# Side-chain changes in a nanobody designed against CqsS

The target is CqsS, the CAI-1 autoinducer sensor kinase/phosphatase from Pseudomonadota. The sequence used here may represent a single domain, and the binder is a 120-residue nanobody (VHH).

Target sequence: MPPLQQKPQQVLVVDDNKSVGDAFAALLDKLGYQHELCDSPERALQKLLRRPYDALLLDLQMPGIDGAALARQLRNRRGPNRHVPIIGISAYTPEQLTADQRALFDNYLMKPVRLDALSSALAEVFPAKD

Starting nanobody: QVQLVETGGGLVQAGGSLRLSCAASGNFDDLLAWGWFRQAPGKQRELVAAITLFGRTKYADSVKGRFTISRDNTKGSVYLQMNSLKPEDTAVYYCAASEFIDDEDDYDYWGRGTQVTVSS

A model of the two together, with the target as the first chain:
């Protein structure tokens, strides 16, 4: 086992469906990522304004709010996560988003999310390693 | 530091309408929640309506369908439209705002209040 010289990457999951959030938590555990679950875009923004995360998994179909609204707020504010990689999560294809919405996300996953798809999407948004 | 100032209170007959306004000054860019509270003489202060940065609202059961909270993002202002007013709505109304979202109606900043009086 190599020396532990880096902390595990921390992923914030924003989805108002508890079953989906728990499924993401289980997948992230299997992949070796640390995670927090958040069921409210307001509470997620509060967390994101106060401490850094390595990636954000963001549900685009939360009732009563456009998921892109959270991403837009985050990009337009000063803070530790202004440039955090954002992976959009949806039951629909990326072609159903406007160009402005697509520009807010660094990657995109369709529900239901599989382990290999999540692993690949996260690997694509992190900086390249030697 | 944020300062909140309410306007729009006054005397109105039952069945009438009023619109309360709350203006924010200072460093209000970090606010995440706004609320209107009221306190009648001899009663505890109660939440009337609340709204978040993302537009999610909640209302006291006693005002649902009659009152509407709204917000102007560009001006840092929040409003309470009060329709079908009843004598029971008579109270001092307070604007409140917070940099936090919690379940306990615990707000960081408070206005001084504006009197609303509804005559029968």
């Amino acid at each position: 086992m190599p020396p532990l010289q880096q902390k595990p990457q921390q992923v914030l999951v924003v989805d108002d469906n508890k079953s989906v959030g728990d499924a993401f938590a289980a997948l992230l555990d299997k992949l070796g990522y640390q995670h927090e679950l958040c069921d409210s875009p307001e509470r997620a923004l509060q967390k994101l304004l106060r401490r850094p995360y390595d990636a954000l998994l963001l549900d685009l179909q939360m009732p009563g709010i456009d998921g892109a609204a959270l991403a837009r707020q985050l990009r337009n504010r000063r803070g530790p996560n202004r440039h955090v990689p954002i992976i959009g999560i949806s039951a629909y294809t990326p072609e159903q988003l406007t160009a402005d919405q697509r520009a807010l996300f660094d990657n995109y996953l369709m529900k239901p999310v599989r382990l290999d798809a999540l692993s690949s999407a996260l690997a694509e948004v992190f900086p390249a390693k030697d | 530091q944020v300062q909140l100032v309410e306007t729009g209170g006054g005397l109105v007959q039952a069945g009438g309408s009023l619109r309360l306004s709350c203006a924010a000054s200072g460093n209000f860019d970090d606010l995440l929640a706004w609320g209107w509270f009221r306190q009648a003489p001899g009663k505890q202060r109660e939440l009337v309506a609340a709204i978040t940065l993302f537009g999610r609202t909640k209302y006291a059961d006693s005002v649902k369908g009659r009152f509407t909270i709204s917000r102007d993002n560009t001006k840092g202002s929040v409003y309470l439209q009060m329709n079908s007013l009843k004598p029971e709505d008579t109270a001092v109304y307070y604007c409140a705002a917070s940099e936090f979202i919690d379940d306990e109606d615990d707000y960081d900043y408070w206005g001084r209040g504006t009197q609303v009086t509804v005559s029968s």

The site on the target comprises helix residues P41, E42, R43, L45, Q46, L49, R50, A69, L70 and Q73, and loop residues S40, P63, G64, I65 and R77. Numbering is sequential along each chain, rather than by an antibody scheme, and every change is in the nanobody. All structures and binding outcomes described here are computed, not measured.

## Trial 1: F54W

F54W, in CDR2, ranks lower than the starting design, which remains the baseline. Neither sequence can be placed reliably on the target, so contacts cannot explain the difference.

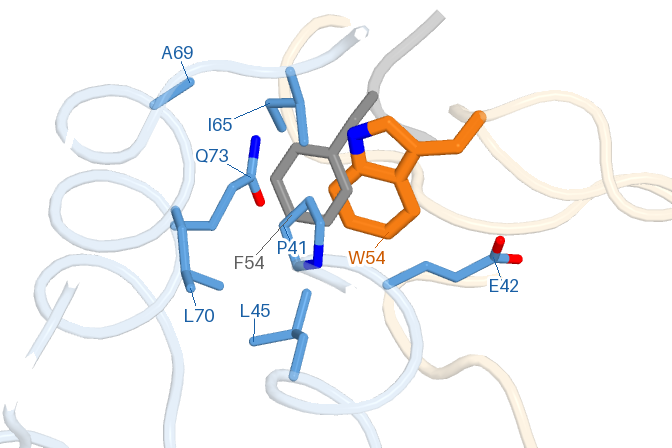
F54W beside target P41, E42, L45, I65, A69, L70 and Q73, with the old side chain gray, the new one orange and the target's residues blue. Each close-up shows one of several predicted models, with close polar atoms joined by dashes; the description keeps to bonds found in a majority of the models.

## Trial 2: L53V

With L53V in CDR2, the nanobody is predicted to bind better and becomes the baseline. A credible pose now emerges, in which V53 grazes target L45, Q73 and R77. Since these contacts are light, the shorter side chain may help mainly by giving the loop room to settle.

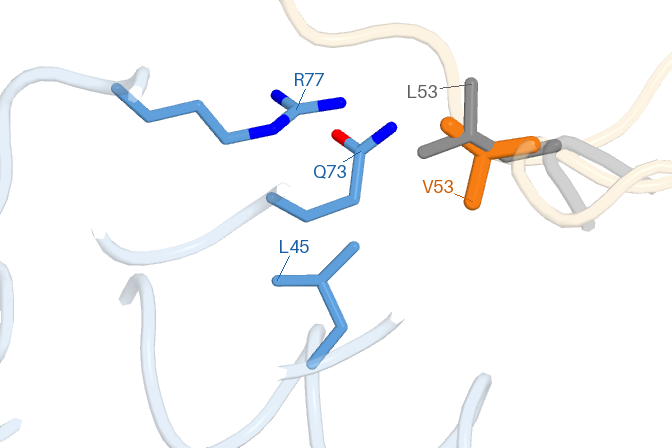
L53V with target L45, Q73 and R77.

## Trial 3: I101V

The CDR3 change I101V is expected to enhance affinity and is kept. Isoleucine rests against target E42, and its backbone hydrogen-bonds to R43 and Q46. Valine, one carbon smaller, lies against both E42 and R43 and retains the Q46 bond. A closer fit here may outweigh the loss of the R43 bond and of the contact between binder R56 and target G64.

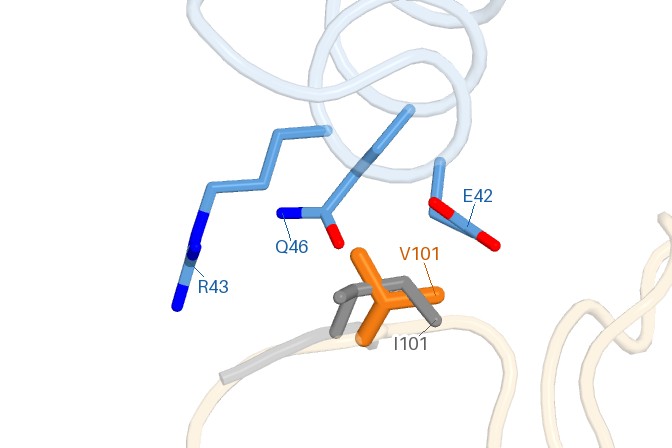
I101V with target E42, R43 and Q46.

## Trial 4: F54D

F54D makes the modelled interaction far weaker. In the baseline, the phenylalanine ring nestles among target P41, E42, L45, I65, A69, L70 and Q73, whereas the variant has no dependable pose. A short, charged side chain probably suits this largely nonpolar patch poorly, and it may also repel E42.

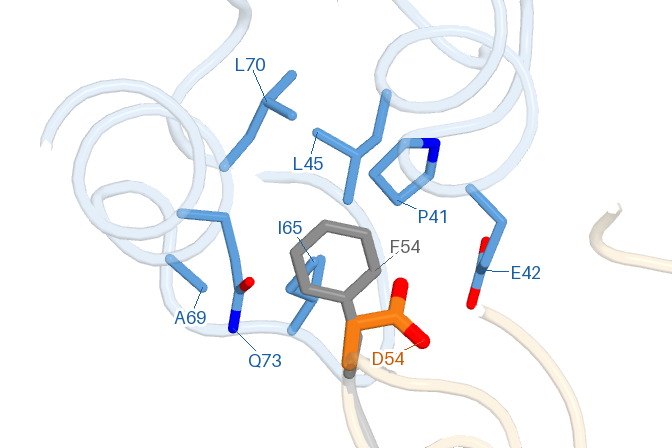
F54D laid onto the baseline pose, among target P41, E42, L45, I65, A69, L70 and Q73.

## Trial 5: L31E, R56H and F100Q

Combining L31E, R56H and F100Q, one change in each CDR, gives a design that ranks far lower. In the baseline, binder L31 brushes target R77, and binder F100 lies against target Q46 and R50. Binder R56 contacts target P41, forms a salt bridge with E42 and hydrogen-bonds to the P63 backbone. The variant's placement is uncertain. Histidine, shorter and mostly neutral, is unlikely to do arginine's work, but its effect is not isolated.

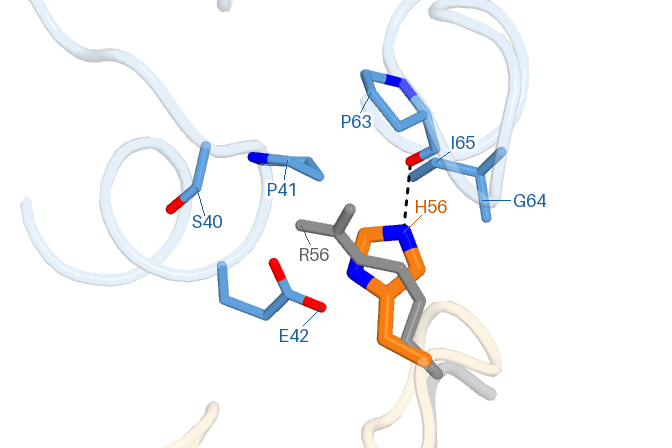
R56H with target S40, P41, E42, P63, G64 and I65.

## Trial 6: F100Y

F100Y in CDR3 leaves predicted binding about the same and is not adopted. Both rings rest against target Q46 and R50, so tyrosine's hydroxyl appears to add little.

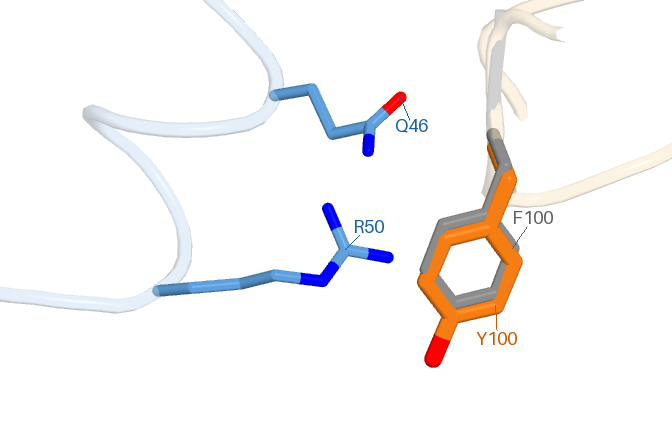
F100Y with target Q46 and R50.

## Trial 7: V53T

The V53T variant is predicted to bind worse. Valine only skims target L45, Q73 and R77, while the similarly sized threonine hydrogen-bonds to Q73 and R77 and adds a backbone bond to Q73. These bonds may not repay the cost of stripping water from the polar groups.

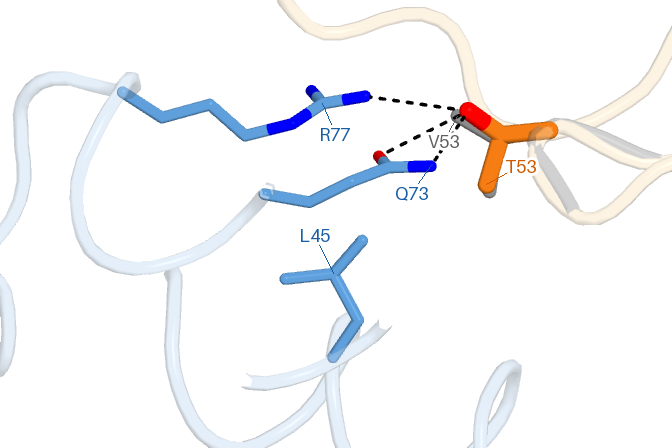
V53T with target L45, Q73 and R77.

## Trial 8: R56L, F100L and D103T

Together, R56L in CDR2 and F100L and D103T in CDR3 are expected to reduce affinity greatly. No reliable complex emerges. Leucine cannot reproduce the salt bridge from binder R56 to target E42, or the flat ring that binder F100 presents to target Q46 and R50. Binder D103 has no persistent contact to lose, so the leucines are the likelier causes.

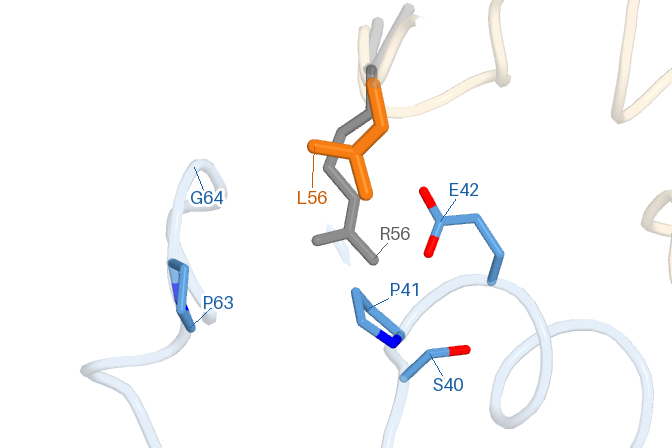
R56L with target S40, P41, E42, P63 and G64.

## Trial 9: F54I

F54I ranks lower than the baseline. Isoleucine keeps contact with target E42, A69 and L70 but no longer reaches P41, L45, I65 or Q73. Binder V53 gains packing and a backbone hydrogen bond with target Q73, while binder L32, R56 and V101 lose their packing against target L45, P41 and R43, respectively. Nonpolar character alone seems insufficient without the breadth of the ring.

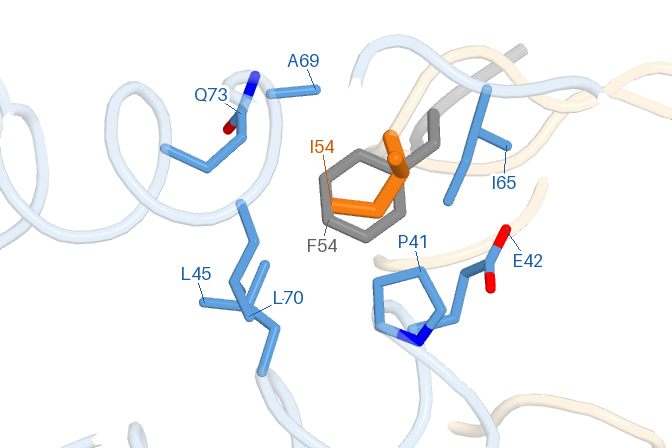
F54I among target P41, E42, L45, I65, A69, L70 and Q73.

## Trial 10: L32T, R56F and V101Y

With L32T, R56F and V101Y, the modelled interaction gets much weaker, and the pose becomes uncertain. In the baseline, binder L32 sits against target L45 and Q46, binder R56 pairs with target E42, and binder V101 fits against target E42 and R43. Reduced nonpolar surface, lost charge and added bulk could each contribute.

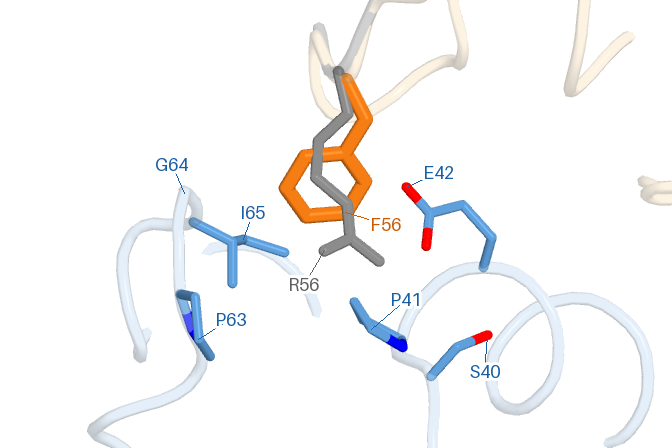
R56F laid onto the baseline pose, with target S40, P41, E42, P63, G64 and I65.

## Trial 11: L32F

The nanobody carrying L32F in CDR1 is predicted to bind far worse. Leucine fits against target L45 and Q46, but with phenylalanine no convincing pose is found. Both are hydrophobic, which suggests that the larger, rigid ring has too little room against this helix.

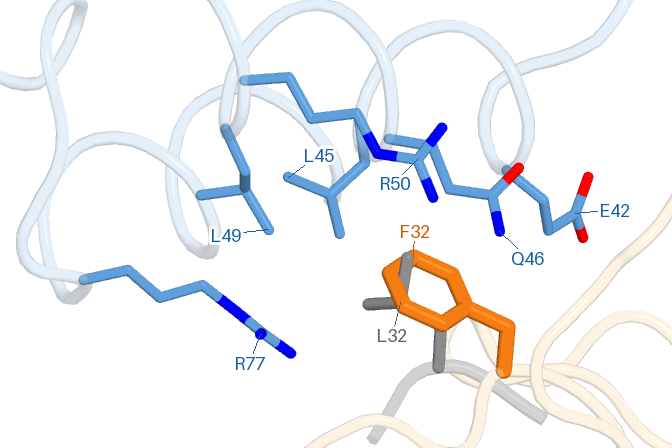
L32F with target E42, L45, Q46, L49, R50 and R77.

## Trial 12: F100L

On its own, F100L is expected to reduce affinity. Leucine retains the ring's contact with target Q46 but not with R50, and the backbone of binder E99 also loses its hydrogen bond to that arginine. Disengagement from target R50 is a plausible cause.

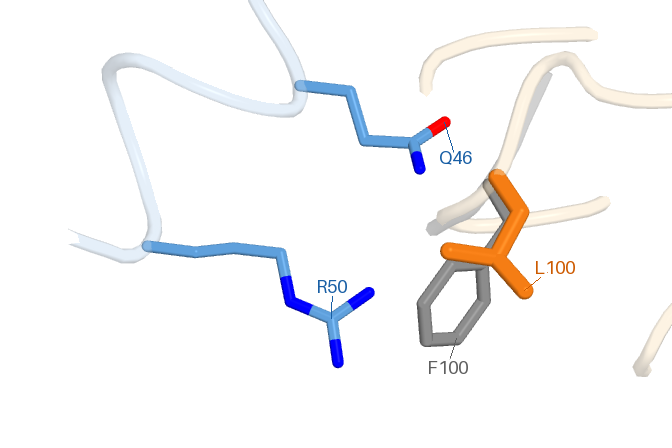
F100L with target Q46 and R50.

## Trial 13: L32I, D102E and D103P

L32I in CDR1, combined with D102E and D103P in CDR3, ranks lower. Isoleucine adds target E42 and L49 to leucine's contacts with L45 and Q46. Binder residue 102 still grazes target R43 but no longer Q46, and binder residue 103 stays unengaged. Binder E99 loses its backbone bond to target R50, and binder V101 its packing against target R43. The proline may distort CDR3, although the three effects cannot be separated.

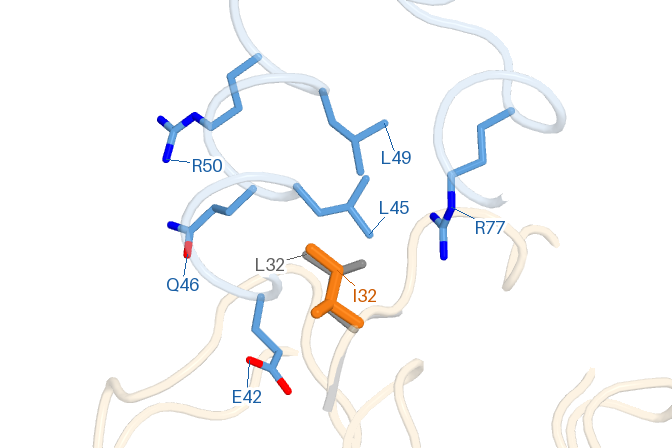
L32I with target E42, L45, Q46, L49, R50 and R77.

## Trial 14: F100D

F100D strengthens the modelled interaction and is carried forward. Aspartate only brushes target Q46 and R50, where phenylalanine packs against both, so direct contacts do not explain the gain. Its negative charge may attract R50 without a salt bridge. That would fit the other single changes here, since aromatic rings can lie against arginine, whereas leucine offers neither ring nor charge.

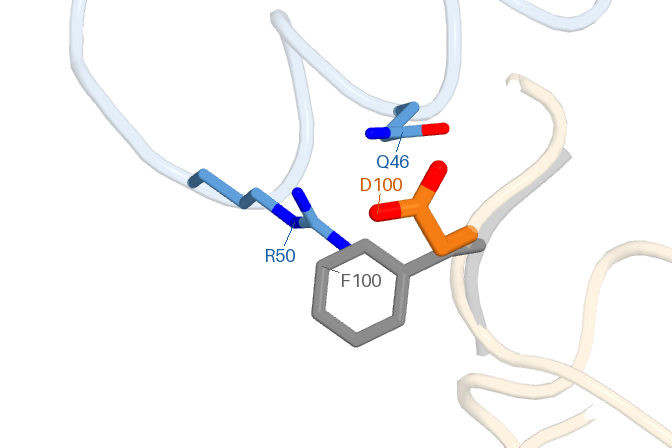
F100D with target Q46 and R50.

## Trial 15: D30N, G55D and D106E

With D30N in CDR1, G55D in CDR2 and D106E in CDR3, the design is predicted to bind better, and all three join the baseline. Binder N30 keeps aspartate's light contact with target R77 and adds one with L49. Binder residues 55 and 106 make no lasting target contact before or after, but binder D102 gains a hydrogen bond to target Q46. The benefit may be indirect and cannot be assigned to one change.

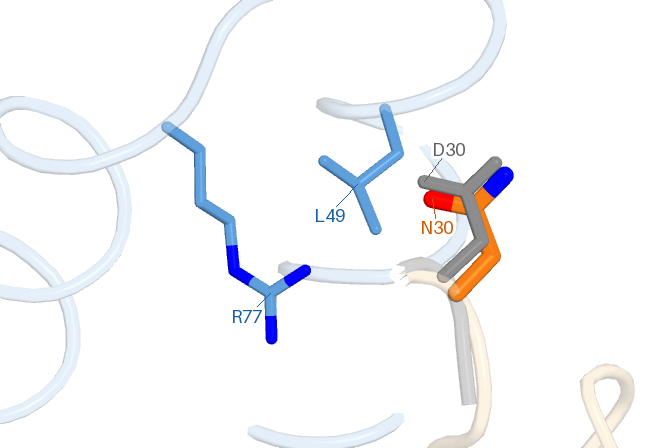
D30N with target L49 and R77.

## Trial 16: F54Q

F54Q is expected to reduce affinity sharply. The ring that spans target P41, E42, L45, I65, A69, L70 and Q73 is gone, and the nanobody can no longer be positioned reliably. Glutamine is neutral, so the loss of nonpolar packing seems damaging even without aspartate's charge.

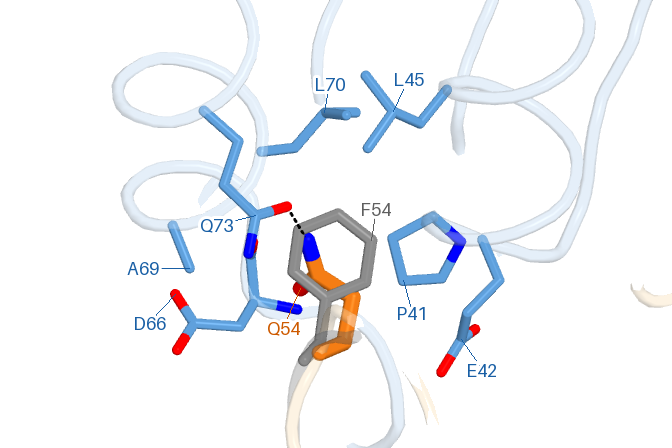
F54Q among target P41, E42, L45, D66, A69, L70 and Q73.

## Trial 17: E99R

E99R in CDR3 ranks about level with the baseline and is not retained. Either residue hydrogen-bonds to target R50 through its backbone, which may explain why charge reversal is tolerated. A new hydrogen bond from binder N30 to target R77 brings no evident advantage.

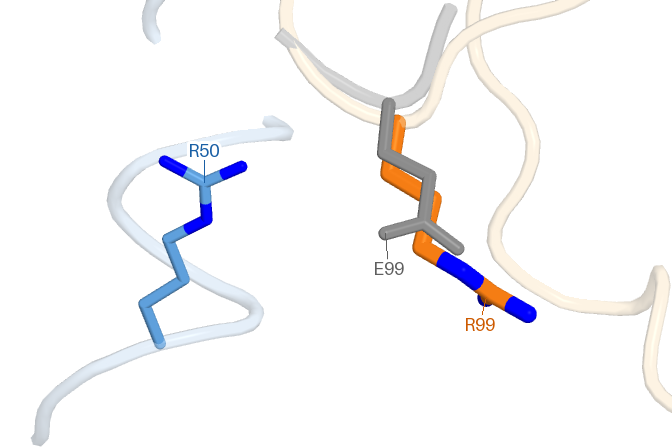
E99R with target R50.

## Trial 18: D29E, E99R and D108E

D29E in CDR1, with E99R and D108E in CDR3, leaves the modelled interaction essentially unchanged, and the baseline stands. The longer E29 keeps its backbone bond to target R77 and adds a salt bridge with R78. Binder R99 preserves the backbone bond to target R50, and binder residue 108 remains unengaged. The extra ion pair may be too exposed to water to contribute much.

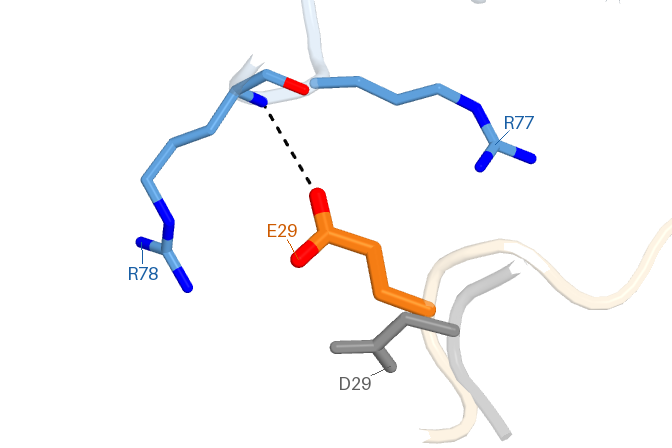
D29E with target R77 and R78.

## Final design

The best design comes from trial 15 and carries D30N, L53V, G55D, F100D, I101V and D106E. It ranks far higher than the start, and its interface is predicted with confidence.

Final nanobody: QVQLVETGGGLVQAGGSLRLSCAASGNFDNLLAWGWFRQAPGKQRELVAAITVFDRTKYADSVKGRFTISRDNTKGSVYLQMNSLKPEDTAVYYCAASEDVDDEDEYDYWGRGTQVTVSS

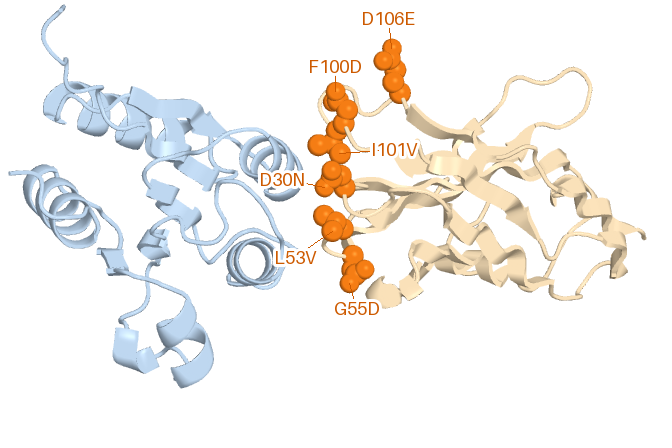
The whole final complex, with the target pale blue, the binder pale orange and side chains that differ from the start as orange spheres.

## What the predictions favor

In CDR2, the predictions favor phenylalanine at binder position 54, covering the patch around target P41, L45, I65, A69 and L70. Beside it, target E42 takes a hydrogen bond from binder T52 and a salt bridge from binder R56. Keeping that arginine appears prudent, although it is only ever replaced alongside other changes. Position 53 does best with a small, nonpolar valine against target L45.

In CDR1, leucine at 32 suits target L45 and Q46, while the backbone of binder residue 29 bonds to target R77. In CDR3, the models prefer aspartate at 100 near target R50, and a compact valine at 101 against target E42 and R43. Binder D102 forms a salt bridge with target R43 and a hydrogen bond with Q46. Binder position 99 holds target R50 through its backbone and accepts either charge.

The predictions argue against polar, aliphatic or larger replacements at binder position 54, phenylalanine at 32, leucine or threonine at 53, and leucine at 100. Extra hydrogen bonds or salt bridges around target Q73, R77 and R78 do not by themselves improve predicted binding, so well-fitted nonpolar side chains should not be traded away to gain them.